# Fitting a nanobody to a helix-turn-helix regulator

The surface this nanobody covers is mostly helical, with a few loop residues alongside, and it mixes glutamates and arginines with uncharged side chains. It belongs to a helix-turn-helix transcriptional regulator from Actinomycetes, and the sequence shown may be one domain of that protein.

Target sequence: MEFFPSPDRRDDRPTVEKLVFDREERTSRREGNLEVSDQVGGPRPSGDVTYAQAVARQMFDRIADKWALLVVYRLGEGRLRFSELHSRIEGISHKMLTQTLRGLERDGVLTRHVFPTSPPSVEYALTEPGRELLEAVSVICRWTERHLPHIESARLGFDAAHQPGLTSP

Starting nanobody (VHH): QVQLQESGGGLVQPGGSLRLSCAASGFTEDINVMRWYRQAPGEEREFVAFIIEILGQINYADSVKGRFTISRDNGKNTLYLQMNSLKPEDTAVYFCVAVDNLLQRSWGQGTQVTVSS

Folding the sequences together gives this model.
């Protein structure tokens, strides 16, 4: 089973569930990030657990982003140029890929290499921490595969008990 | 608890070939990732290759791509590294690493590869 879906399967889940999840995540993220820009972006004293926790929350936000996961996954196949990444991640806009690559580079997950060709060529590769991040993602994928029958059974049972339209809104 | 034993290292002339093996024991069934690293004297360890089975991915460092091939024996927790067209720059201790489903890493003790004329 492929864990990184085709563009057709990239399309969204039921709208109601996504809207609720998005709003709660957005609100939680903003409240949790009130101290973020200066306190996270600069050098910090070691031993501050609150600072490390803030950075970890930002990394969770990063890996929850489907575009970032797909970029990391594709770079797990090897070093790639922007156009190669764009072609291997169907449906991503040029702007979104640019933003995603910049965020991952800022977090040290990948490096951007400029080669002195004429014209200059640019390629992207995972760092060692980026490769380790991909390993962590693969653990979640294996967990999902192992428990897929249980997850499907639970979803069927929940949907049968909570059918939309059984009660007036 | 997982034990890794590398073998197949040795002395070889430039342009030669070696096949490294890494046998896993200790009865861990959920080895998800297997990797080769190498370390030359006085240098930091360098990524060589990995295989991540659940993702269907195999990847190589640029310095070895096209010359080295990583493979795994089906059902036998044995990892291989076929090294062709060896260069003096490939001289290093080669380590096998296994990563389980809890992200616990097990390292072998390494096997020496020396490429010299």
């Amino acid at each position: 089973m492929e864990f990184f879906p085709s563009p057709d399967r990239r399309d969204d889940r039921p709208t109601v569930e996504k809207l609720v999840f998005d709003r709660e995540e957005r609100t939680s993220r903003r409240e949790g990030n009130l101290e973020v820009s200066d306190q996270v972006g600069g050098p910090r004293p070691s031993g501050d657990v609150t600072y490390a926790q803030a950075v970890a929350r930002q990394m969770f936000d990063r890996i929850a982003d489907k575009w970032a996961l797909l970029v990391v996954y594709r770079l797990g196949e090897g070093r790639l140029r922007f156009s190669e990444l764009h072609s291997r991640i169907e449906g991503i806009s040029h702007k979104m890929l640019t933003q995603t690559l910049r965020g991952l580079e800022r977090d040290g997950v990948l490096t951007r290499h400029v080669f002195p060709t004429s014209p200059p060529s640019v390629e992207y590769a995972l760092t060692e921490p980026g490769r380790e991040l991909l390993e962590a993602v693969s653990v979640i994928c294996r967990w999902t595969e192992r428990h897929l029958p249980h997850i499907e059974s639970a979803r069927l049972g929940f949907d049968a008990a909570h059918q939309p339209g059984l009660t007036s809104p | 608890q997982v034990q890794l034993q590398e073998s197949g290292g040795g002395l070889v002339q430039p342009g030669g070939s070696l096949r490294l093996s890494c046998a896993a024991s200790g009865f861990t069934e959920d080895i998800n990732v297997m990797r080769w690293y190498r370390q030359a004297p006085g240098e930091e360890r360098e990524f060589v290759a990995f295989i991540i089975e659940i993702l269907g991915q195999i990847n190589y460092a640029d310095s070895v791509k096209g010359r080295f091939t990583i493979s795994r024996d089906n059902g036998k927790n044995t990892l291989y590294l076929q090294m062709n067209s060896l260069k003096p720059e490939d001289t290093a201790v080669y380590f096998c690493v296994a990563v389980d489903n809890l992200l616990q890493r097990s390292w072998g003790q390494g096997t020496q590869v020396t490429v010299s004329s």

Every structure and binding outcome here is computed; none comes from an experiment. Each trial makes several replacements in the reference, the best design up to that point. CDR1, CDR2 and CDR3 are the binder's variable loops.

## Trial 1

Should D30K+V33Y+I54D+Q57S be avoided?

Prediction: Yes, expected binding drops sharply.

In the reference, binder Asp30 forms a salt bridge with target Arg146, and binder Val33 rests on target Glu135. In CDR2, Ile54 lies against the target's Phe3, Ser138, Cys141 and Arg142, while Gln57 hydrogen-bonds to the backbone of target Tyr73.

The variant cannot be placed reliably, so its contacts are unknown. Lysine may repel the target arginine, and aspartate may be costly to bury, but no single replacement can be blamed.

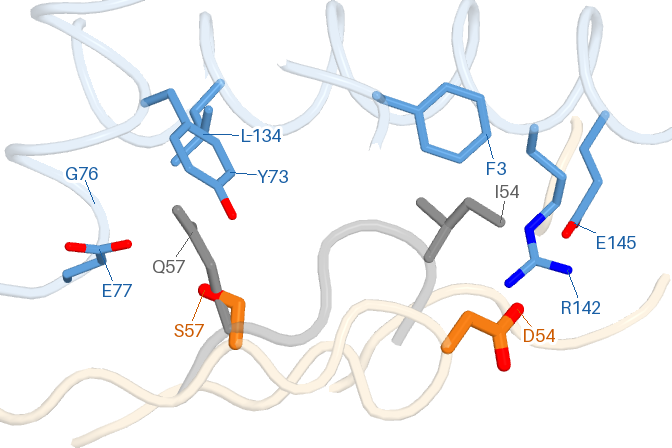
I54D+Q57S laid onto the reference pose, with old side chains gray, new ones orange and target residues, including Phe3, Tyr73 and Arg142, blue. In every panel, a dashed line is a polar contact in that particular model; the text goes by what most predictions agree on, which may be fewer bonds.

## Trial 2

Does E29D+N32D+I54A+Q57I strengthen binding to the target?

Prediction: No, modelled binding stays about the same, and the reference stands.

Binder Asp32 keeps asparagine's hydrogen bond to target Ser138 and turns the one with Arg142 into a salt bridge. Binder Asp29 only grazes that arginine. Binder Ile57 gives up glutamine's hydrogen bond but reaches target Glu77 and Leu134, whereas the small Ala54 retains only target Arg142. Gains and losses may cancel.

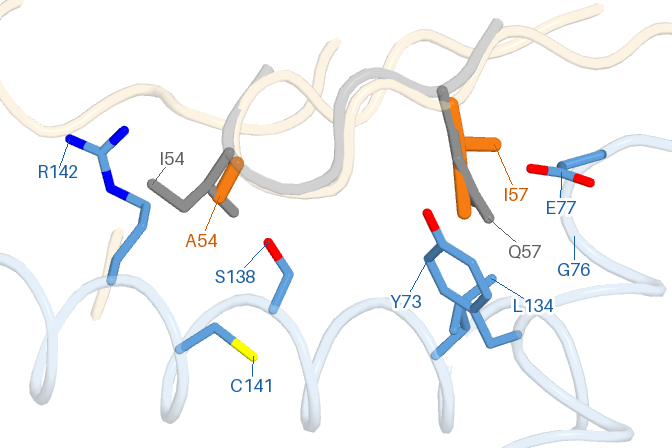
Q57I+I54A beside target Tyr73, Glu77, Leu134 and Arg142.

## Trial 3

Is the L55V+R105P variant predicted to be the better binder?

Prediction: No, it is predicted to be far worse.

Binder Leu55 nestles among target Phe4, Tyr73, Leu134, Ser138 and Cys141, a largely hydrophobic patch. In CDR3, Arg105 pairs with target Glu132 and Glu135. No dependable pose emerges for the variant. Valine may be too short for the patch, while proline removes a charge and could distort the loop.

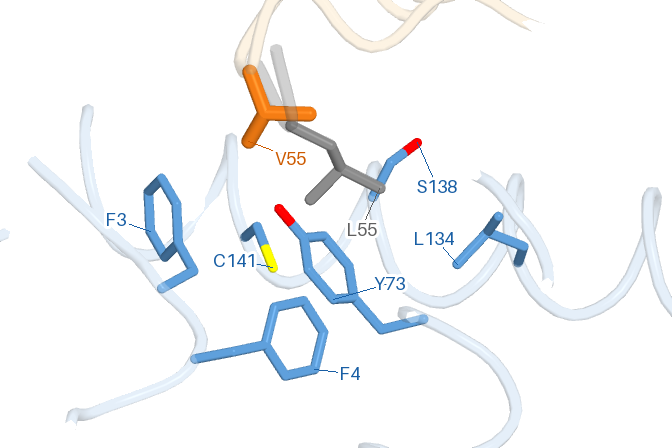
L55V laid onto the reference pose near target Phe4, Tyr73, Leu134 and Cys141.

## Trial 4

Were the binder to carry D30Q+N59H, how would it fare?

Prediction: Likely worse than the reference.

Glutamine cannot reproduce the salt bridge between binder Asp30 and target Arg146. In CDR2, Asn59 sits against target Gly76 and hydrogen-bonds to its backbone, a close approach that a histidine ring might not manage. Both explanations are tentative, since the variant's placement is uncertain.

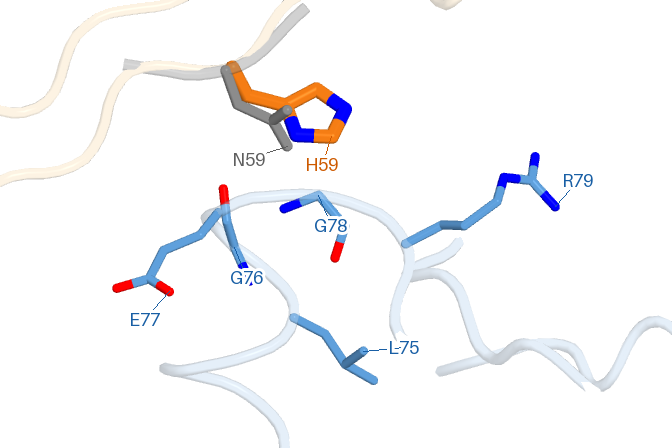
N59H beside the target stretch from Leu75 to Arg79.

## Trial 5

For binding to the target, is I54Y+L55F an upgrade or a downgrade?

Prediction: An upgrade, and this variant becomes the reference.

Binder Tyr54 keeps isoleucine's contacts with target Cys141 and Arg142, leaves Phe3 and Ser138, and reaches Glu145. Binder Phe55 occupies the same patch as leucine, although the backbone hydrogen bond to target Tyr73 disappears. The broad aromatic rings plausibly cover this surface more fully, but their separate contributions are unknown.

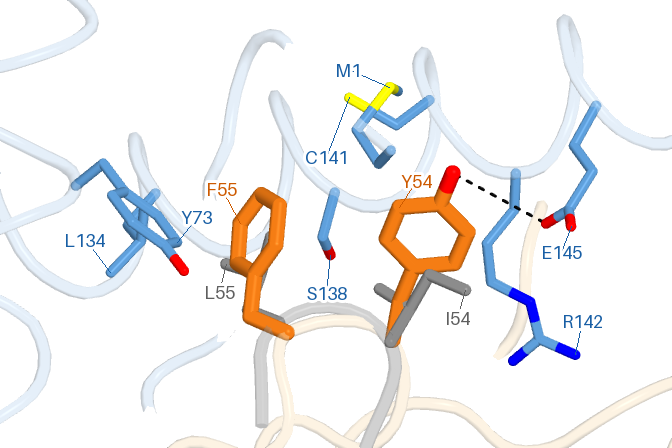
I54Y+L55F near target Tyr73, Leu134, Cys141 and Glu145, with the old binder laid onto the new pose.

## Trial 6

Should N32E+F55A be avoided?

Prediction: Yes, computed binding falls steeply.

The reference uses Asn32 in CDR1 to hydrogen-bond with target Ser138 and Arg142, and Phe55 to cover the target's hydrophobic patch. The variant has no trustworthy pose. Alanine would probably leave much of the patch bare, and the longer glutamate may not fit where asparagine does.

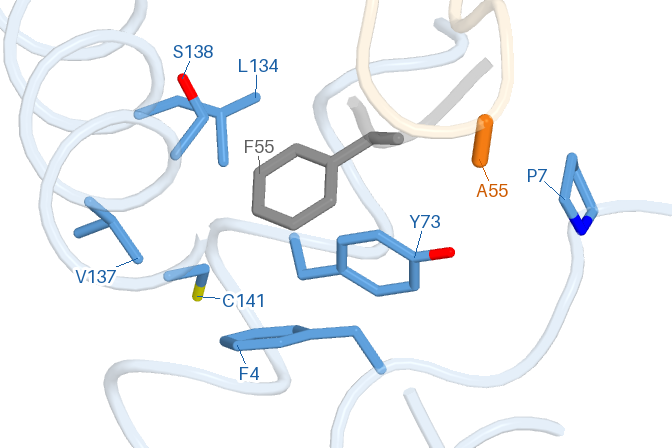
F55A laid onto the reference pose among target Phe4, Tyr73, Leu134, Val137 and Cys141.

## Trial 7

Does R35K+F50K+I58R+N101D strengthen binding?

Prediction: No, expected binding is roughly unchanged, and these replacements are set aside.

Binder Lys35 keeps arginine's salt bridge to target Glu135 but loses the one to Glu128. Where binder Phe50 leans on target Arg131, lysine hydrogen-bonds to that residue's backbone and also pairs with Glu135. Binder position 58 remains peripheral.

In CDR3, Asp101 adds salt bridges to target Arg142 and Arg146. Elsewhere, binder Glu29 gains a backbone hydrogen bond to target Arg142, while binder Arg105 loses its packing against target Glu132 and its bridge to Glu135. The interactions seem to be redistributed without net benefit.

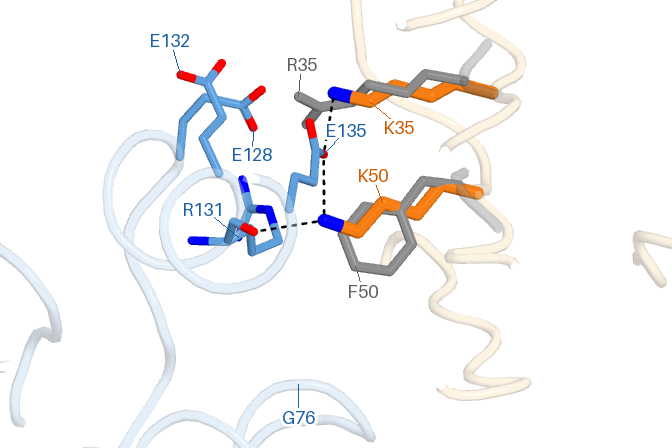
R35K+F50K facing target Glu128, Arg131, Glu132 and Glu135.

## Trial 8

Is the F55Q+N59Q variant predicted to bind better?

Prediction: No, it is predicted to be much worse.

Binder position 55 trades the ring that meets target Tyr73 and Leu134 for a polar amide, probably a poor match. At binder position 59 the amide survives, but an extra methylene could misalign it with the backbone of target Gly76. The modelled complex is too uncertain to confirm either idea.

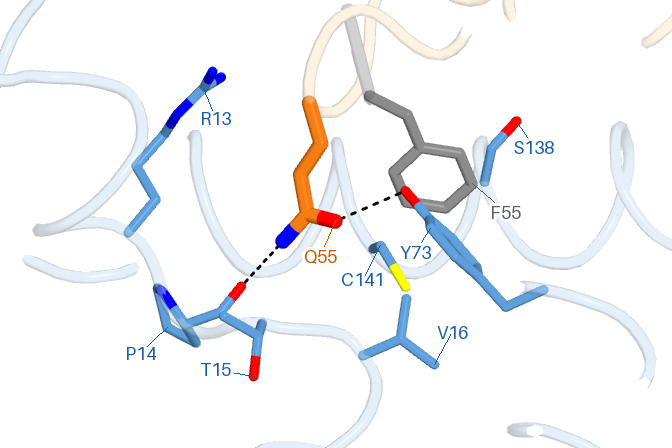
F55Q with target Arg13 to Val16, Tyr73, Ser138 and Cys141.

## Trial 9

Were the binder to carry Y54L+I58L, how would it compare?

Prediction: Likely worse than the reference.

Binder Leu54 still touches target Cys141 and Arg142 but lacks tyrosine's contact with Glu145. Binder position 58 only brushes target Gly76 and Glu77 with either side chain. Losing tyrosine's reach is therefore the likelier cause, though the trial does not isolate it.

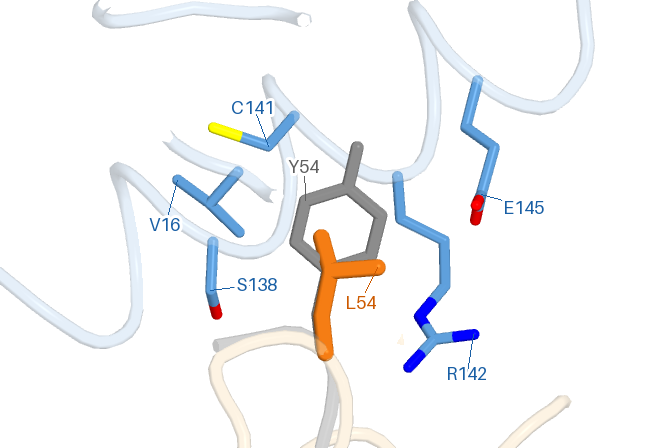
Y54L near target Cys141, Arg142 and Glu145, with the old binder laid onto the new pose.

## Trial 10

Is the Y54H+F55Y variant an upgrade or a downgrade for binding?

Prediction: A large downgrade.

Both binder positions stay aromatic, yet no convincing pose results. Histidine is shorter than the tyrosine spanning target Cys141, Arg142 and Glu145. Binder Tyr55 would bring a hydroxyl into the hydrophobic patch, where it might shed water without finding a hydrogen-bond partner. Aromatic character alone appears insufficient.

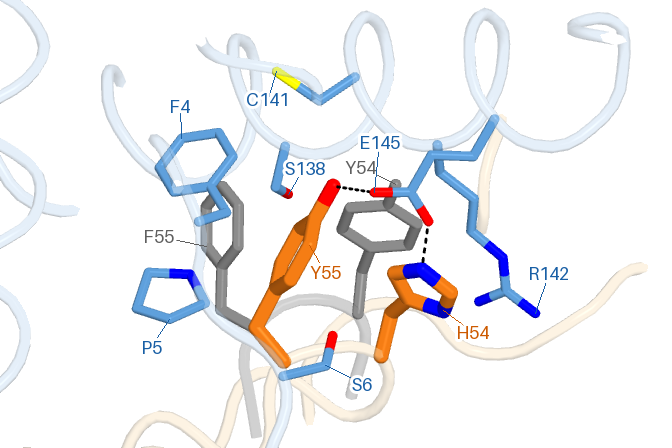
Y54H+F55Y with target Phe4, Ser138, Cys141, Arg142 and Glu145.

## Trial 11

Should F50D+D100F be avoided?

Prediction: Yes, modelled binding is far weaker.

In the reference, binder Phe50 lies against target Arg131, while Asp100 in CDR3 scarcely reaches target Val139. The variant's position on the target is unresolved. Aspartate might seem a natural partner for arginine, but it removes the ring's packing surface and could be repelled by nearby target Glu135. The contacts say little about D100F.

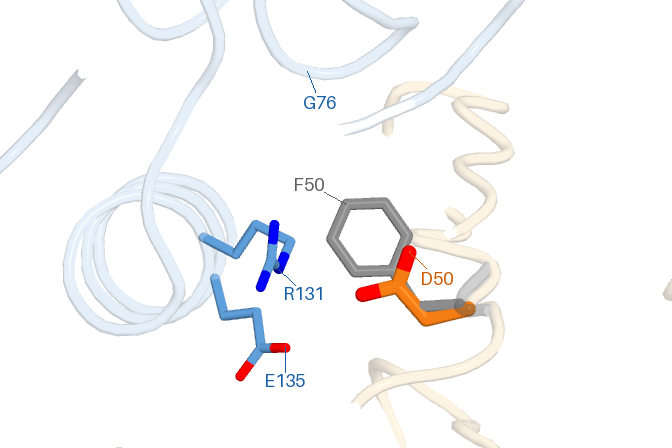
F50D laid onto the reference pose beside target Gly76, Arg131 and Glu135.

## Trial 12

Does V33I+Q57I strengthen binding to the target?

Prediction: Yes, computed binding strengthens, and both replacements join the reference.

Binder Ile33 rests on target Glu135, as valine does. Binder Ile57 keeps glutamine's contacts with target Tyr73, Gly76 and Glu77 while losing the hydrogen bond to the Tyr73 backbone. Neither gains a partner, so the contacts alone do not explain the improvement; snugger nonpolar packing is one possibility. Q57I also appears in the neutral trial 2, where other replacements may mask a benefit.

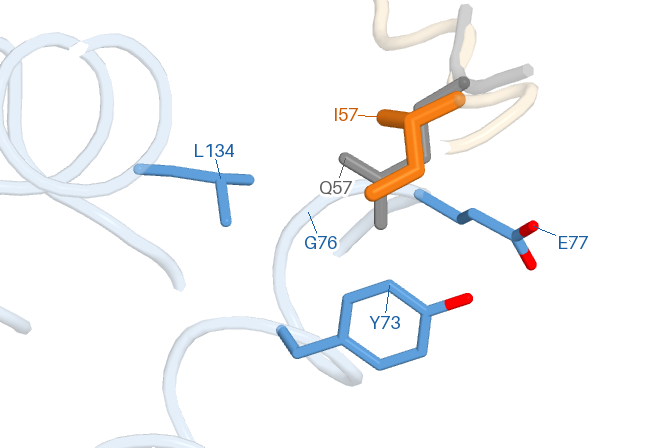
Q57I beside target Tyr73, Gly76, Glu77 and Leu134.

## Trial 13

Is the N59A+V99D variant predicted to be the better binder?

Prediction: No, it is predicted to be worse by a wide margin.

Alanine cannot make the side-chain hydrogen bond that binder Asn59 offers target Gly76. In CDR3, Val99 only skims target Glu135, but aspartate there could bring two negative charges together. Without a reliable pose, either or both may be responsible.

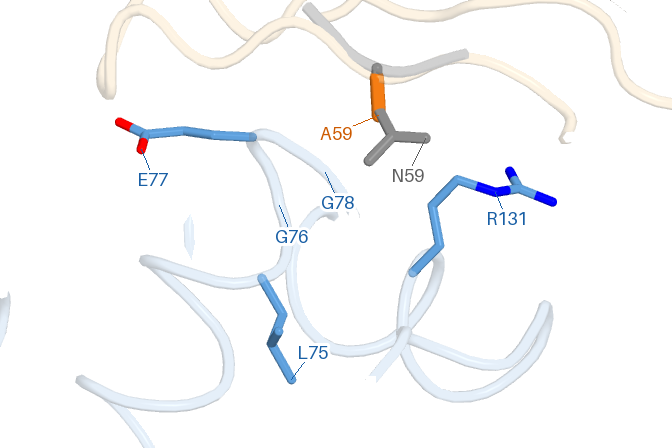
N59A near target Leu75 to Gly78 and Arg131.

## Trial 14

Were the binder to carry F50P+I52M+I57V+N59V, how would it fare?

Prediction: Likely far worse than the reference.

Every replacement alters a CDR2 contact. Phe50 meets target Arg131, Ile52 meets target Leu134 and Glu135, and Ile57 and Asn59 both meet target Gly76. Proline could disturb the binder's backbone, and valine lacks asparagine's hydrogen-bonding amide. The variant cannot be positioned with confidence, and the causes cannot be separated.

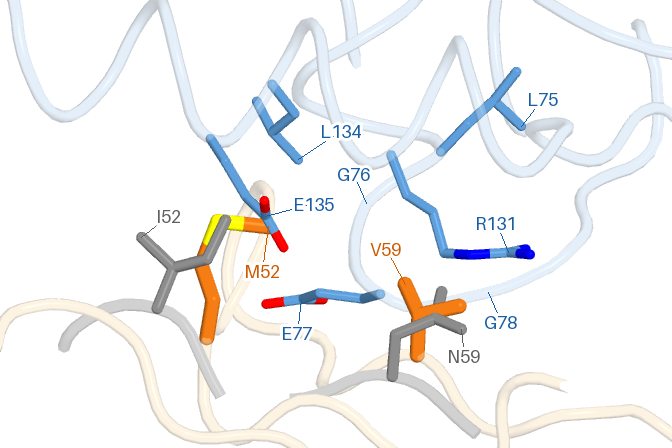
I52M+N59V laid onto the reference pose near target Gly76, Arg131, Leu134 and Glu135.

## Trial 15

For binding, is N32D+E53D+N101D+R105L an upgrade or a downgrade?

Prediction: An upgrade, and the whole set enters the reference.

Binder Asp101 exchanges asparagine's hydrogen bond to target Arg142 for salt bridges with Arg142 and Arg146. Binder Asp32 stays against target Arg142 but loses the hydrogen bond to Ser138. Binder position 53 has no steady contact before or after, and Leu105 gives up arginine's bridges to target Glu128 and Glu132 without finding another partner.

Elsewhere, binder Tyr54 gains a hydrogen bond to target Glu145. Binder Arg35 loses its bridge to target Glu128 but also escapes the like charge of target Arg131. Better charge matching may explain the gain. However, N32D and N101D each appear in a neutral trial too, so any benefit seems to depend on the accompanying replacements.

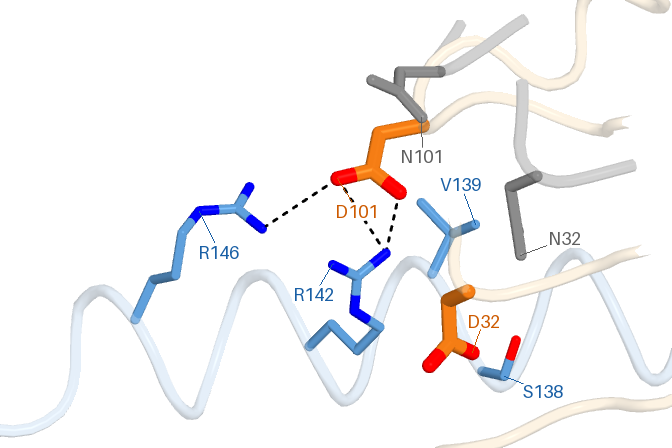
N32D+N101D facing target Ser138, Val139, Arg142 and Arg146.

## Trial 16

Should D32Q+Y54H be avoided?

Prediction: Yes, expected binding drops, so the reference stands.

Binder Gln32 still lies against target Arg142, but without a complementary charge. Binder His54 keeps the contact with that arginine and the hydrogen bond to target Glu145, yet loses Cys141. Tyrosine's packing may therefore matter beyond its hydrogen bond, although the lost charge could also account for the decline.

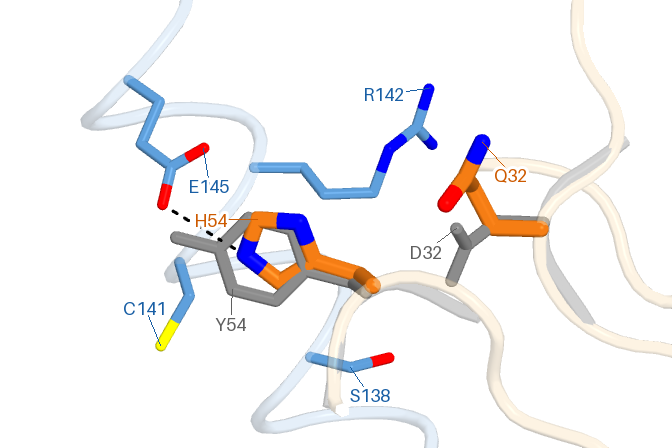
D32Q+Y54H near target Ser138, Cys141, Arg142 and Glu145, with the old binder laid onto the new pose.

## The resulting design

The best design is the variant from trial 15, which carries N32D+V33I+E53D+I54Y+L55F+Q57I+N101D+R105L relative to the start. It is predicted to bind far better than the starting nanobody, with moderate confidence in the modelled interface.

Final sequence: QVQLQESGGGLVQPGGSLRLSCAASGFTEDIDIMRWYRQAPGEEREFVAFIIDYFGIINYADSVKGRFTISRDNGKNTLYLQMNSLKPEDTAVYFCVAVDDLLQLSWGQGTQVTVSS

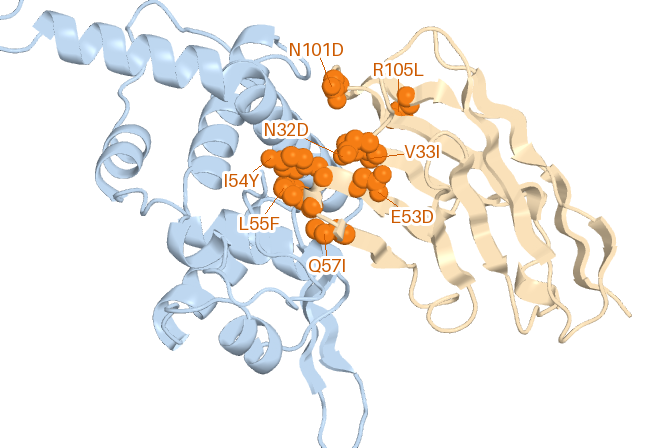
The whole final complex, with the target pale blue, the binder pale orange and side chains that differ from the start as orange spheres.

## What this target wants from a binder

Because no replacement is tried alone, preferences at single positions are inferences. The predictions favor an interface centered on CDR2. Binder Phe55 covers target Phe4, Tyr73, Leu134, Val137, Ser138 and Cys141, while binder Tyr54 stretches from target Cys141 to Glu145. Binder Ile57 supplies nonpolar packing around target Gly76, and the short amide of binder Asn59 bonds to that glycine's backbone. The binder's hydrophobic Ile33, Phe50 and Ile52 rest on the target helix around Glu135, although lysine at position 50 is tolerated in one combination.

Around this core, the predictions favor complementary charges: binder aspartates at 32 and 101 by target Arg142, the latter also reaching Arg146, and a positive side chain at binder position 35 for target Glu135. The unvaried framework residues Tyr37, Phe47 and Asp62 meet target Glu128, Arg131 and Arg79, respectively. Binder Arg105 appears dispensable.

The predictions disfavor combinations that put a small or polar side chain, even tyrosine, at binder position 55, exchange Tyr54 for leucine or histidine, place aspartate or proline at 50, or replace Asp30 or Asn59.